# Fitting a helical minibinder to a charged protein surface

How can a binder's helices fit a surface where charged side chains lie beside nonpolar ones and exposed, glycine-containing backbone? Covering nonpolar groups is usually favorable, but polar groups stripped of water need new partners. The target posing this problem is a dinitrogenase iron-molybdenum cofactor biosynthesis domain-containing protein from Methanomicrobia.

Target sequence: MEASNTTRIAIPSMTEGGLESDICAHFGSCEFFTLVDISNGKPVGVNALSNASPDGVHNCAAPAILLKESGVDVVIVSGIGGRPLVSLTSKGIRVYGGAFGRVSDALQDFSSGALNELSDQGTCNCSHH

Starting binder, 86 residues: SERRELERIAEAVGRAFPGDRELQEALRLFTIAMRERLSLREYQDILERLYASYARLEDRASPEIGVGHRRLARAMWEKVQAAARQ

This is the structural model for those sequences.
């Protein structure tokens, strides 16, 4: 079964331009997510997912629901508020922050281990030890 | 130490664009922020300066300088997060 070896990463994006898109700094209101499928450490798919406007359109569901239903395992953001963060982590989606630049830059920094996971567990008293 | 390494990166990024006044000021402030405790607003201002200079300069930077620049911004982002929890 090859499907279990694939990790789907979502990055808030300004455009549908894939790896060349600028990262969108506003997780909850970005127009797109770039979905990147990673298998055996290599990208095997890049797609855009539309995130409809939050101002009363049918897509009133939290972006976390959309991403979970899309099979997303990991979200990479510049920054994110506490409520959206909890919404993602409560659905088993891991969140990494501090990404800047383009989607390709975020992926490079994530794959090299340069980004920190955002959660109480990742920064709690345990890491002090 | 991480501070010493970040300061070496700041020097390298600065040498890559020696005539860019806004970058040089952002890097000067970055160095101060690594050595002194600043307010949340001050950390946010420095982060915004680093972000703006990255966006302006990234197409002219070597890959190594680009990575370094992002690392400086991320270090400042961590300062902002830590200060916001206070």
């Amino acid at each position: 079964m090859e499907a279990s070896n694939t990790t789907r990463i979502a990055i808030p994006s300004m455009t549908e331009g894939g790896l060349e898109s600028d990262i969108c700094a506003h997780f909850g209101s970005c127009e797109f997510f770039t979905l990147v499928d990673i298998s055996n450490g290599k990208p095997v798919g890049v797609n855009a997912l539309s995130n409809a406007s939050p101002d009363g359109v049918h897509n009133c569901a939290a972006p976390a629901i959309l991403l979970k239903e899309s099979g997303v395992d990991v979200v990479i953001v510049s920054g994110i508020g506490g409520r959206p963060l909890v919404s993602l982590t409560s659905k088993g989606i891991r969140v990494y922050g501090g990404a800047f630049g383009r989607v390709s830059d975020a992926l490079q920094d994530f794959s090299s281990g340069a980004l920190n996971e955002l959660s109480d567990q990742g920064t709690c008293n345990c890491s002090h030890h | 130490s991480e501070r010493r390494e970040l300061e070496r990166i700041a020097e390298a990024v600065g040498r890559a664009f020696p005539g860019d006044r806004e970058l040089q000021e952002a890097l000067r402030l970055f160095t101060i922020a690594m050595r002194e405790r600043l307010s949340l607003r001050e950390y946010q201002d420095i982060l915004e300066r680093l972000y703006a200079s990255y966006a302006r300069l990234e197409d002219r930077a070597s890959p190594e300088i680009g990575v370094g620049h992002r690392r400086l911004a991320r270090a400042m982002w961590e300062k902002v997060q830590a200060a916001a929890r206070q």

All structures and binding effects here are computed, and none has been checked by experiment. Each variant is made from, and compared with, the reference: the best design so far, initially the starting binder. Mutations always refer to the binder.

## 1. R74M

Can methionine replace arginine on helix 4?

Prediction: R74M scores far below the reference. Arg74 lies against the target's Gly98, Ala114 and Leu115, forms a salt bridge with Asp109 and hydrogen-bonds to the Ala114 backbone. Methionine can make neither polar interaction, and the variant cannot be placed reliably.

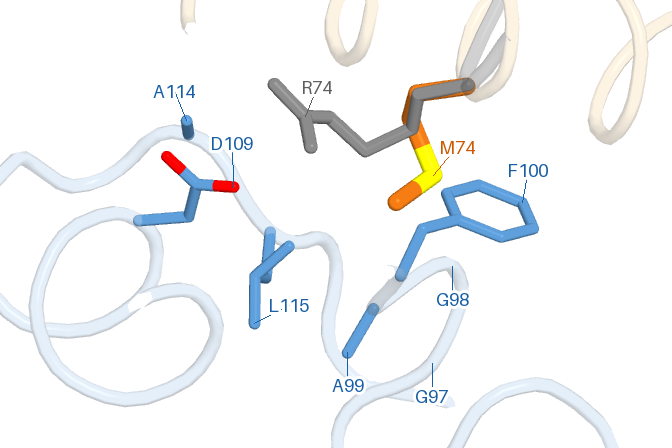
R74M overlaid on the reference pose near Asp109 and Ala114, with the old side chain gray, the new one orange and target residues blue. Dashes in these pictures mark polar contacts in a single prediction; the description keeps to bonds found in a majority of the models.

## 2. D59E

What does a longer acid do on helix 3?

Prediction: D59E is expected to hurt greatly. Asp59 forms a salt bridge with the target's Arg102, whereas glutamate leaves the binding arrangement uncertain. The charge is unchanged, so reach or geometry probably matters.

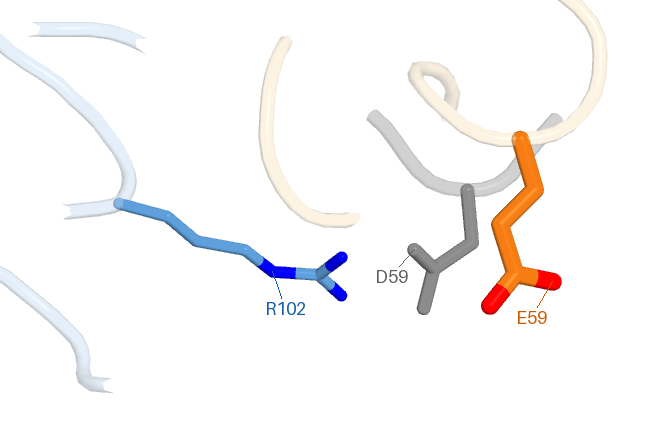
D59E beside the target's Arg102.

## 3. V67Y

How does an aromatic ring fare at binder position 67?

Prediction: V67Y is predicted to destabilize the complex strongly. Val67, on helix 4, only grazes the target's Gln108. No dependable fit emerges with tyrosine, perhaps because it is too bulky.

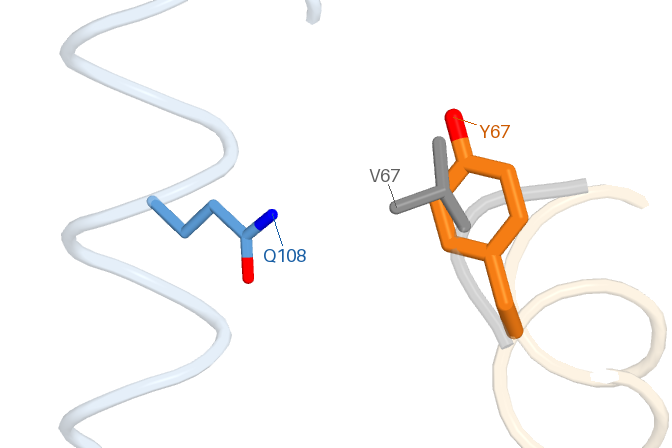
V67Y beside the target's Gln108.

## 4. E58R

What follows from reversing a charge on helix 3?

Prediction: E58R scores far above the reference and replaces it. Glu58 sits near the target's acidic Asp22 and Asp105. Arg58 instead forms a salt bridge with Asp22 and rests against the target's Arg102. Trading repulsion for attraction apparently outweighs bringing the arginines together.

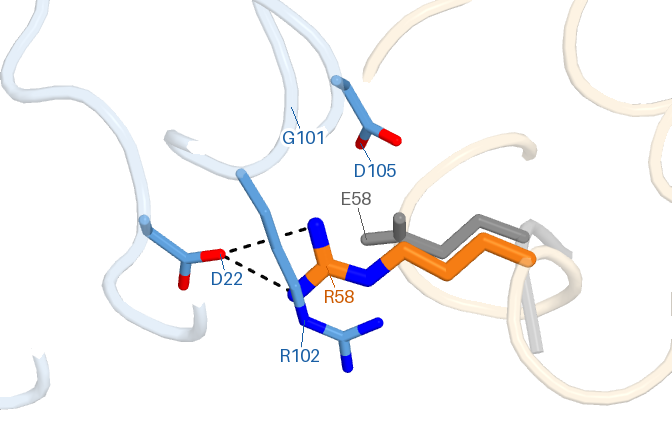
E58R among the target's Asp22, Arg102 and Asp105.

## 5. D59L+E78K

What if leucine and lysine replace two acids?

Prediction: D59L+E78K scores far below the reference. Leu59 merely brushes the target's Arg102, losing the salt bridge, although the binder's Tyr54 gains contact with Gly101. Position 78, on helix 4, skims the target's Asn116 before and after. The lost bridge is the likelier cause, but neither mutation is isolated.

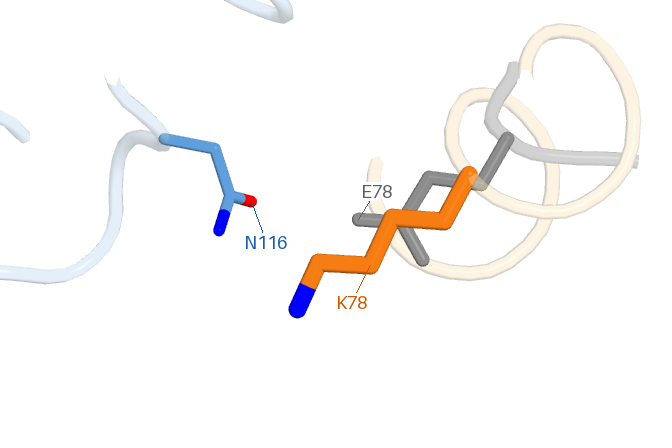
E78K beside the target's Asn116.

## 6. D59P

Does proline suit binder position 59?

Prediction: D59P is expected to hurt substantially. The salt bridge to the target's Arg102 disappears, with no lasting contact in its place. Proline may also disturb the helix.

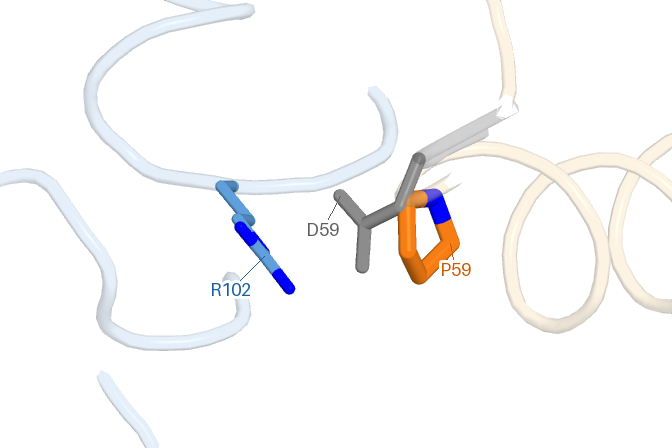
D59P near the target's Arg102.

## 7. Y51Q+R74L

How do smaller side chains on helices 3 and 4 compare?

Prediction: Y51Q+R74L is predicted to stabilize the complex and becomes the reference. Gln51 contacts the target's Phe100, as tyrosine does. Leu74 keeps the packing against the target's Gly98, Ala114 and Leu115 but gives up arginine's polar bonds. This comparison alone cannot assign the credit.

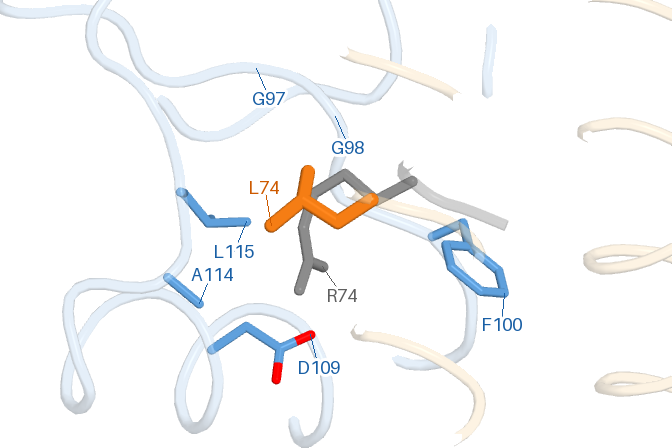
R74L with the target's Gly98, Asp109, Ala114 and Leu115.

## 8. L74R

What happens when arginine returns while Gln51 stays?

Prediction: L74R scores about level with the reference, which keeps Leu74. Arginine regains its bonds to the target's Asp109 and Ala114 backbone, perhaps just repaying the cost of shedding water. The tie suggests that Y51Q supplies the gain in variant 7.

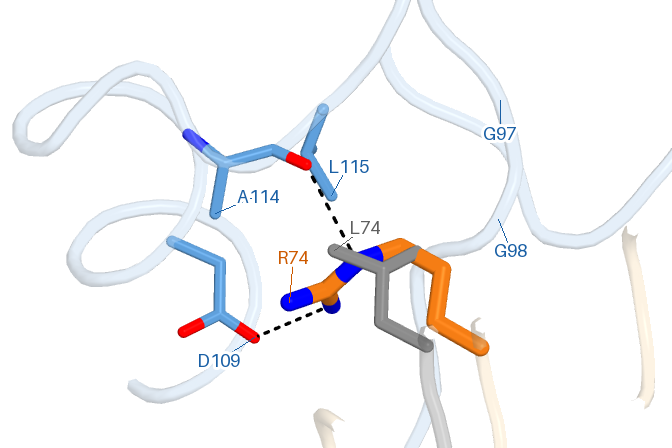
L74R near the target's Asp109, Ala114 and Leu115.

## 9. R70H

Can histidine stand in for Arg70 on helix 4?

Prediction: R70H is predicted to destabilize the complex severely. Arg70 lies against the target's Phe100 and Asp105, forms salt bridges with Asp105 and Asp109, and hydrogen-bonds to Gln108. Shorter and mostly neutral, histidine probably cannot sustain this network, and its placement is unreliable.

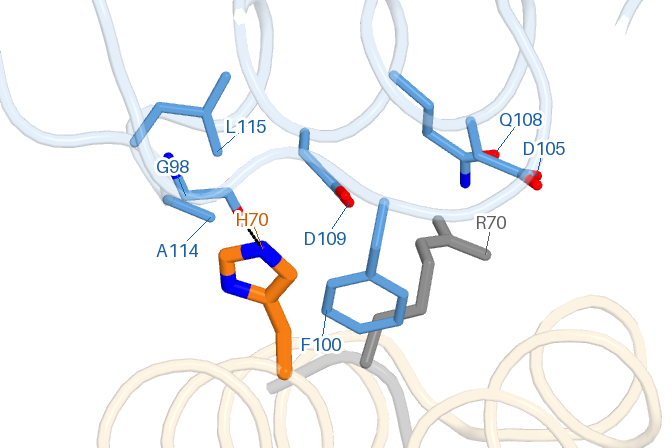
R70H with the target's Phe100, Asp105, Gln108 and Asp109.

## 10. L74M

Are leucine and methionine interchangeable here?

Prediction: L74M scores far below the reference. Met74 still meets the target's Ala114 and Leu115, but leaves Gly98 and presses against Asp109. It may crowd that acid without offering arginine's compensating charge, which would also fit variant 1.

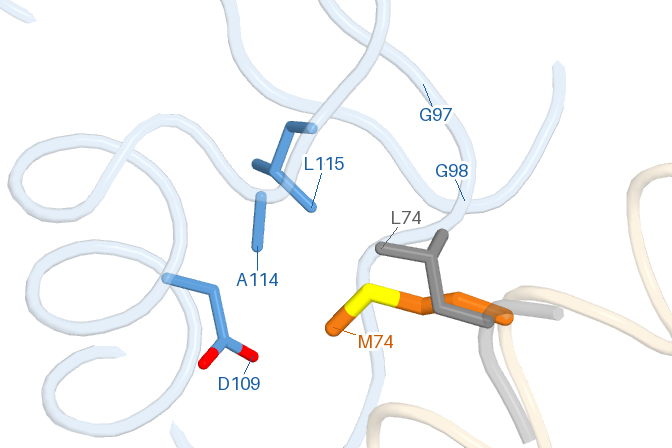
L74M near the target's Gly98, Asp109 and Leu115.

## 11. R58E+R70H

What comes of exchanging both of these arginines?

Prediction: R58E+R70H is expected to hurt greatly. The binder loses the side chains that pair with the target's Asp22, Asp105 and Asp109, and no convincing complex emerges. Variants 4 and 9 already favor arginine at each position separately.

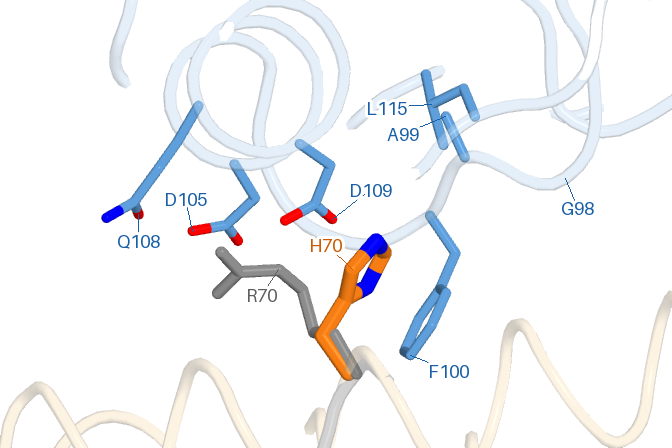
R70H overlaid on the reference pose near the target's Asp105 and Asp109.

## 12. D59L+W77S

How does Leu59 combine with serine on helix 4?

Prediction: D59L+W77S scores far below the reference. The bridge to the target's Arg102 is lost, and Trp77's packing over the target's Gly97 and Gly98 gives way to serine hydrogen bonds with the Ser78 and Gly98 backbone. The binder shifts, bringing its Leu47 and Glu48 against the target's Ser78 and His26, while its Tyr54 and Arg70 lose their hydrogen bonds. The mutations' effects cannot be separated.

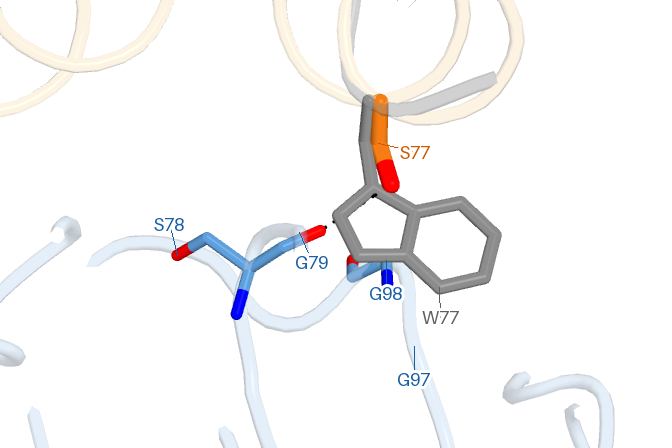
W77S near the target's Ser78, Gly97 and Gly98, with the old binder overlaid on the new pose.

## 13. Q51M

Does methionine suit the spot beside the target's Phe100?

Prediction: Q51M is predicted to destabilize the complex strongly. Both glutamine and methionine rest against the ring, so the contacts do not explain the difference.

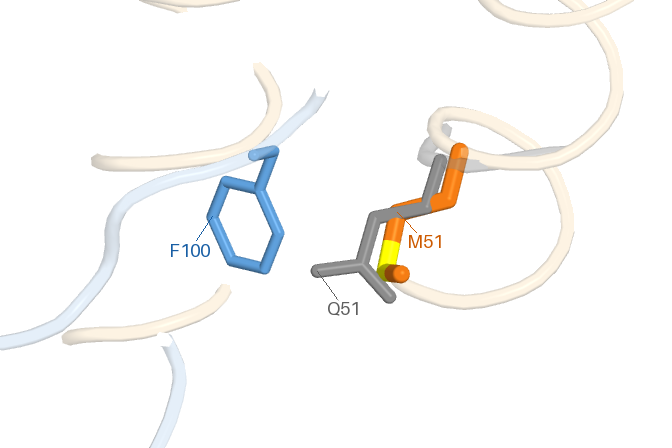
Q51M beside the target's Phe100.

## 14. Y54N

What if a small amide replaces Tyr54 on helix 3?

Prediction: Y54N is expected to hurt substantially. Tyr54 both contacts the target's Phe100 and hydrogen-bonds to Asp105. Asparagine is probably too short to do both, and the binder's position becomes uncertain.

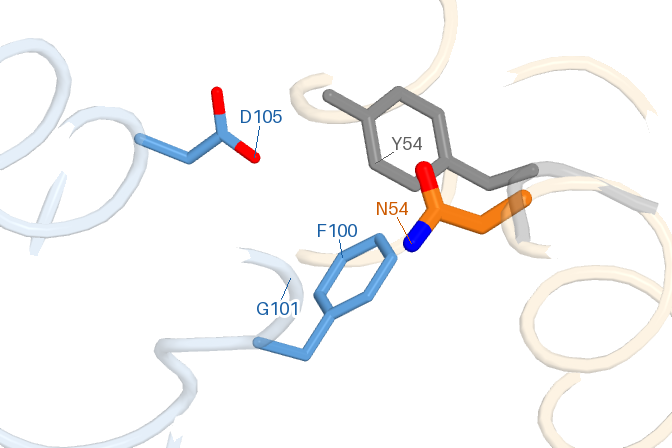
Y54N overlaid on the reference pose near the target's Phe100 and Asp105.

## 15. E78L

Can a nonpolar residue replace the binder's Glu78?

Prediction: E78L is expected to help, and this variant becomes the reference. Glu78 hydrogen-bonds to the target's Asn116 in this comparison, while leucine hardly reaches it. The contacts leave the gain unexplained.

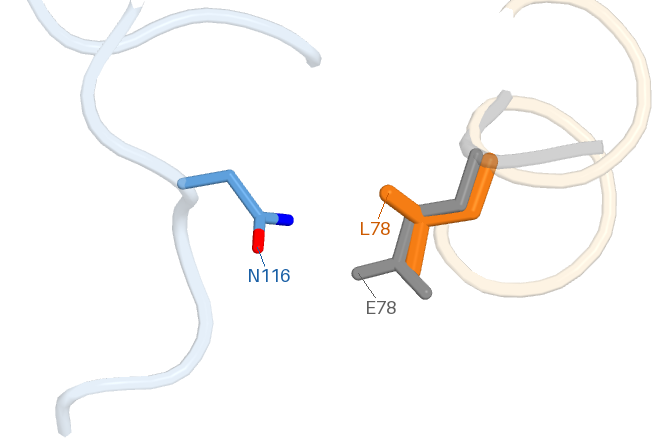
E78L beside the target's Asn116.

## 16. R58V+R85L

What happens when arginines on helices 3 and 4 turn nonpolar?

Prediction: R58V+R85L scores far below the reference. Arg58's bridge to the target's Asp22 and packing against Arg102 vanish, as does Arg85's glancing contact with the target's Gln121. Neither replacement holds a contact. Position 58 probably matters more, though it is not isolated.

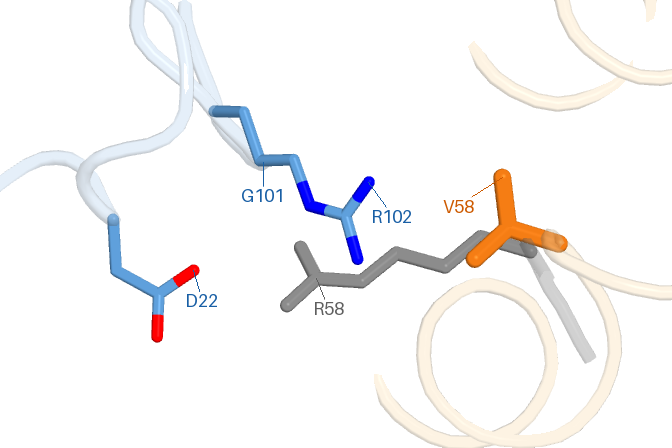
R58V near the target's Asp22 and Arg102.

## 17. Q51V

How does valine compare with the binder's Gln51?

Prediction: Q51V is expected to be roughly neutral, so the reference stays. Valine also contacts the target's Phe100. The binder's Leu47 and Trp77 gain contact with that ring while Tyr54 and Arg70 lose it, changes that may offset each other.

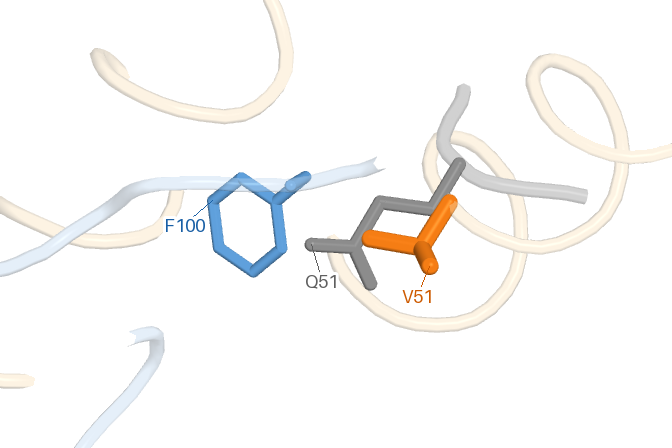
Q51V beside the target's Phe100.

## What this target favors

The best design is variant 15, which carries Y51Q+E58R+R74L+E78L and scores far above the start, with a confidently predicted interface.

Final sequence: SERRELERIAEAVGRAFPGDRELQEALRLFTIAMRERLSLREYQDILERLQASYARLRDRASPEIGVGHRRLALAMWLKVQAAARQ

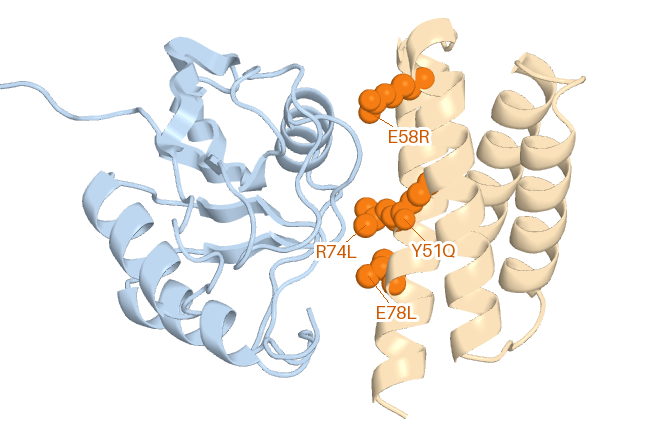
The final complex, with the target pale blue, the binder pale orange and side chains that differ from the start as orange spheres.

On binder helix 3, the predictions favor matched charges: Arg58 for the target's Asp22, and Asp59 for its Arg102. They also favor Tyr54, which spans the target's Phe100 and Asp105. At binder position 51, glutamine or valine appears preferable to tyrosine or methionine.

On helix 4, they favor Arg70 reaching the target's Asp105, Gln108 and Asp109. Ala73 meets the target's Phe100 and Trp77 covers its Gly97 and Gly98, though neither binder residue is varied alone. Position 74 accepts leucine or arginine, and leucine scores above glutamate at 78.

The predictions argue against glutamate at 58, glutamate or proline at 59, asparagine at 54, tyrosine at 67, histidine at 70, and methionine at 51 or 74. Matching charge or hydrophobicity alone appears insufficient here: the side chain's length and shape must also fit.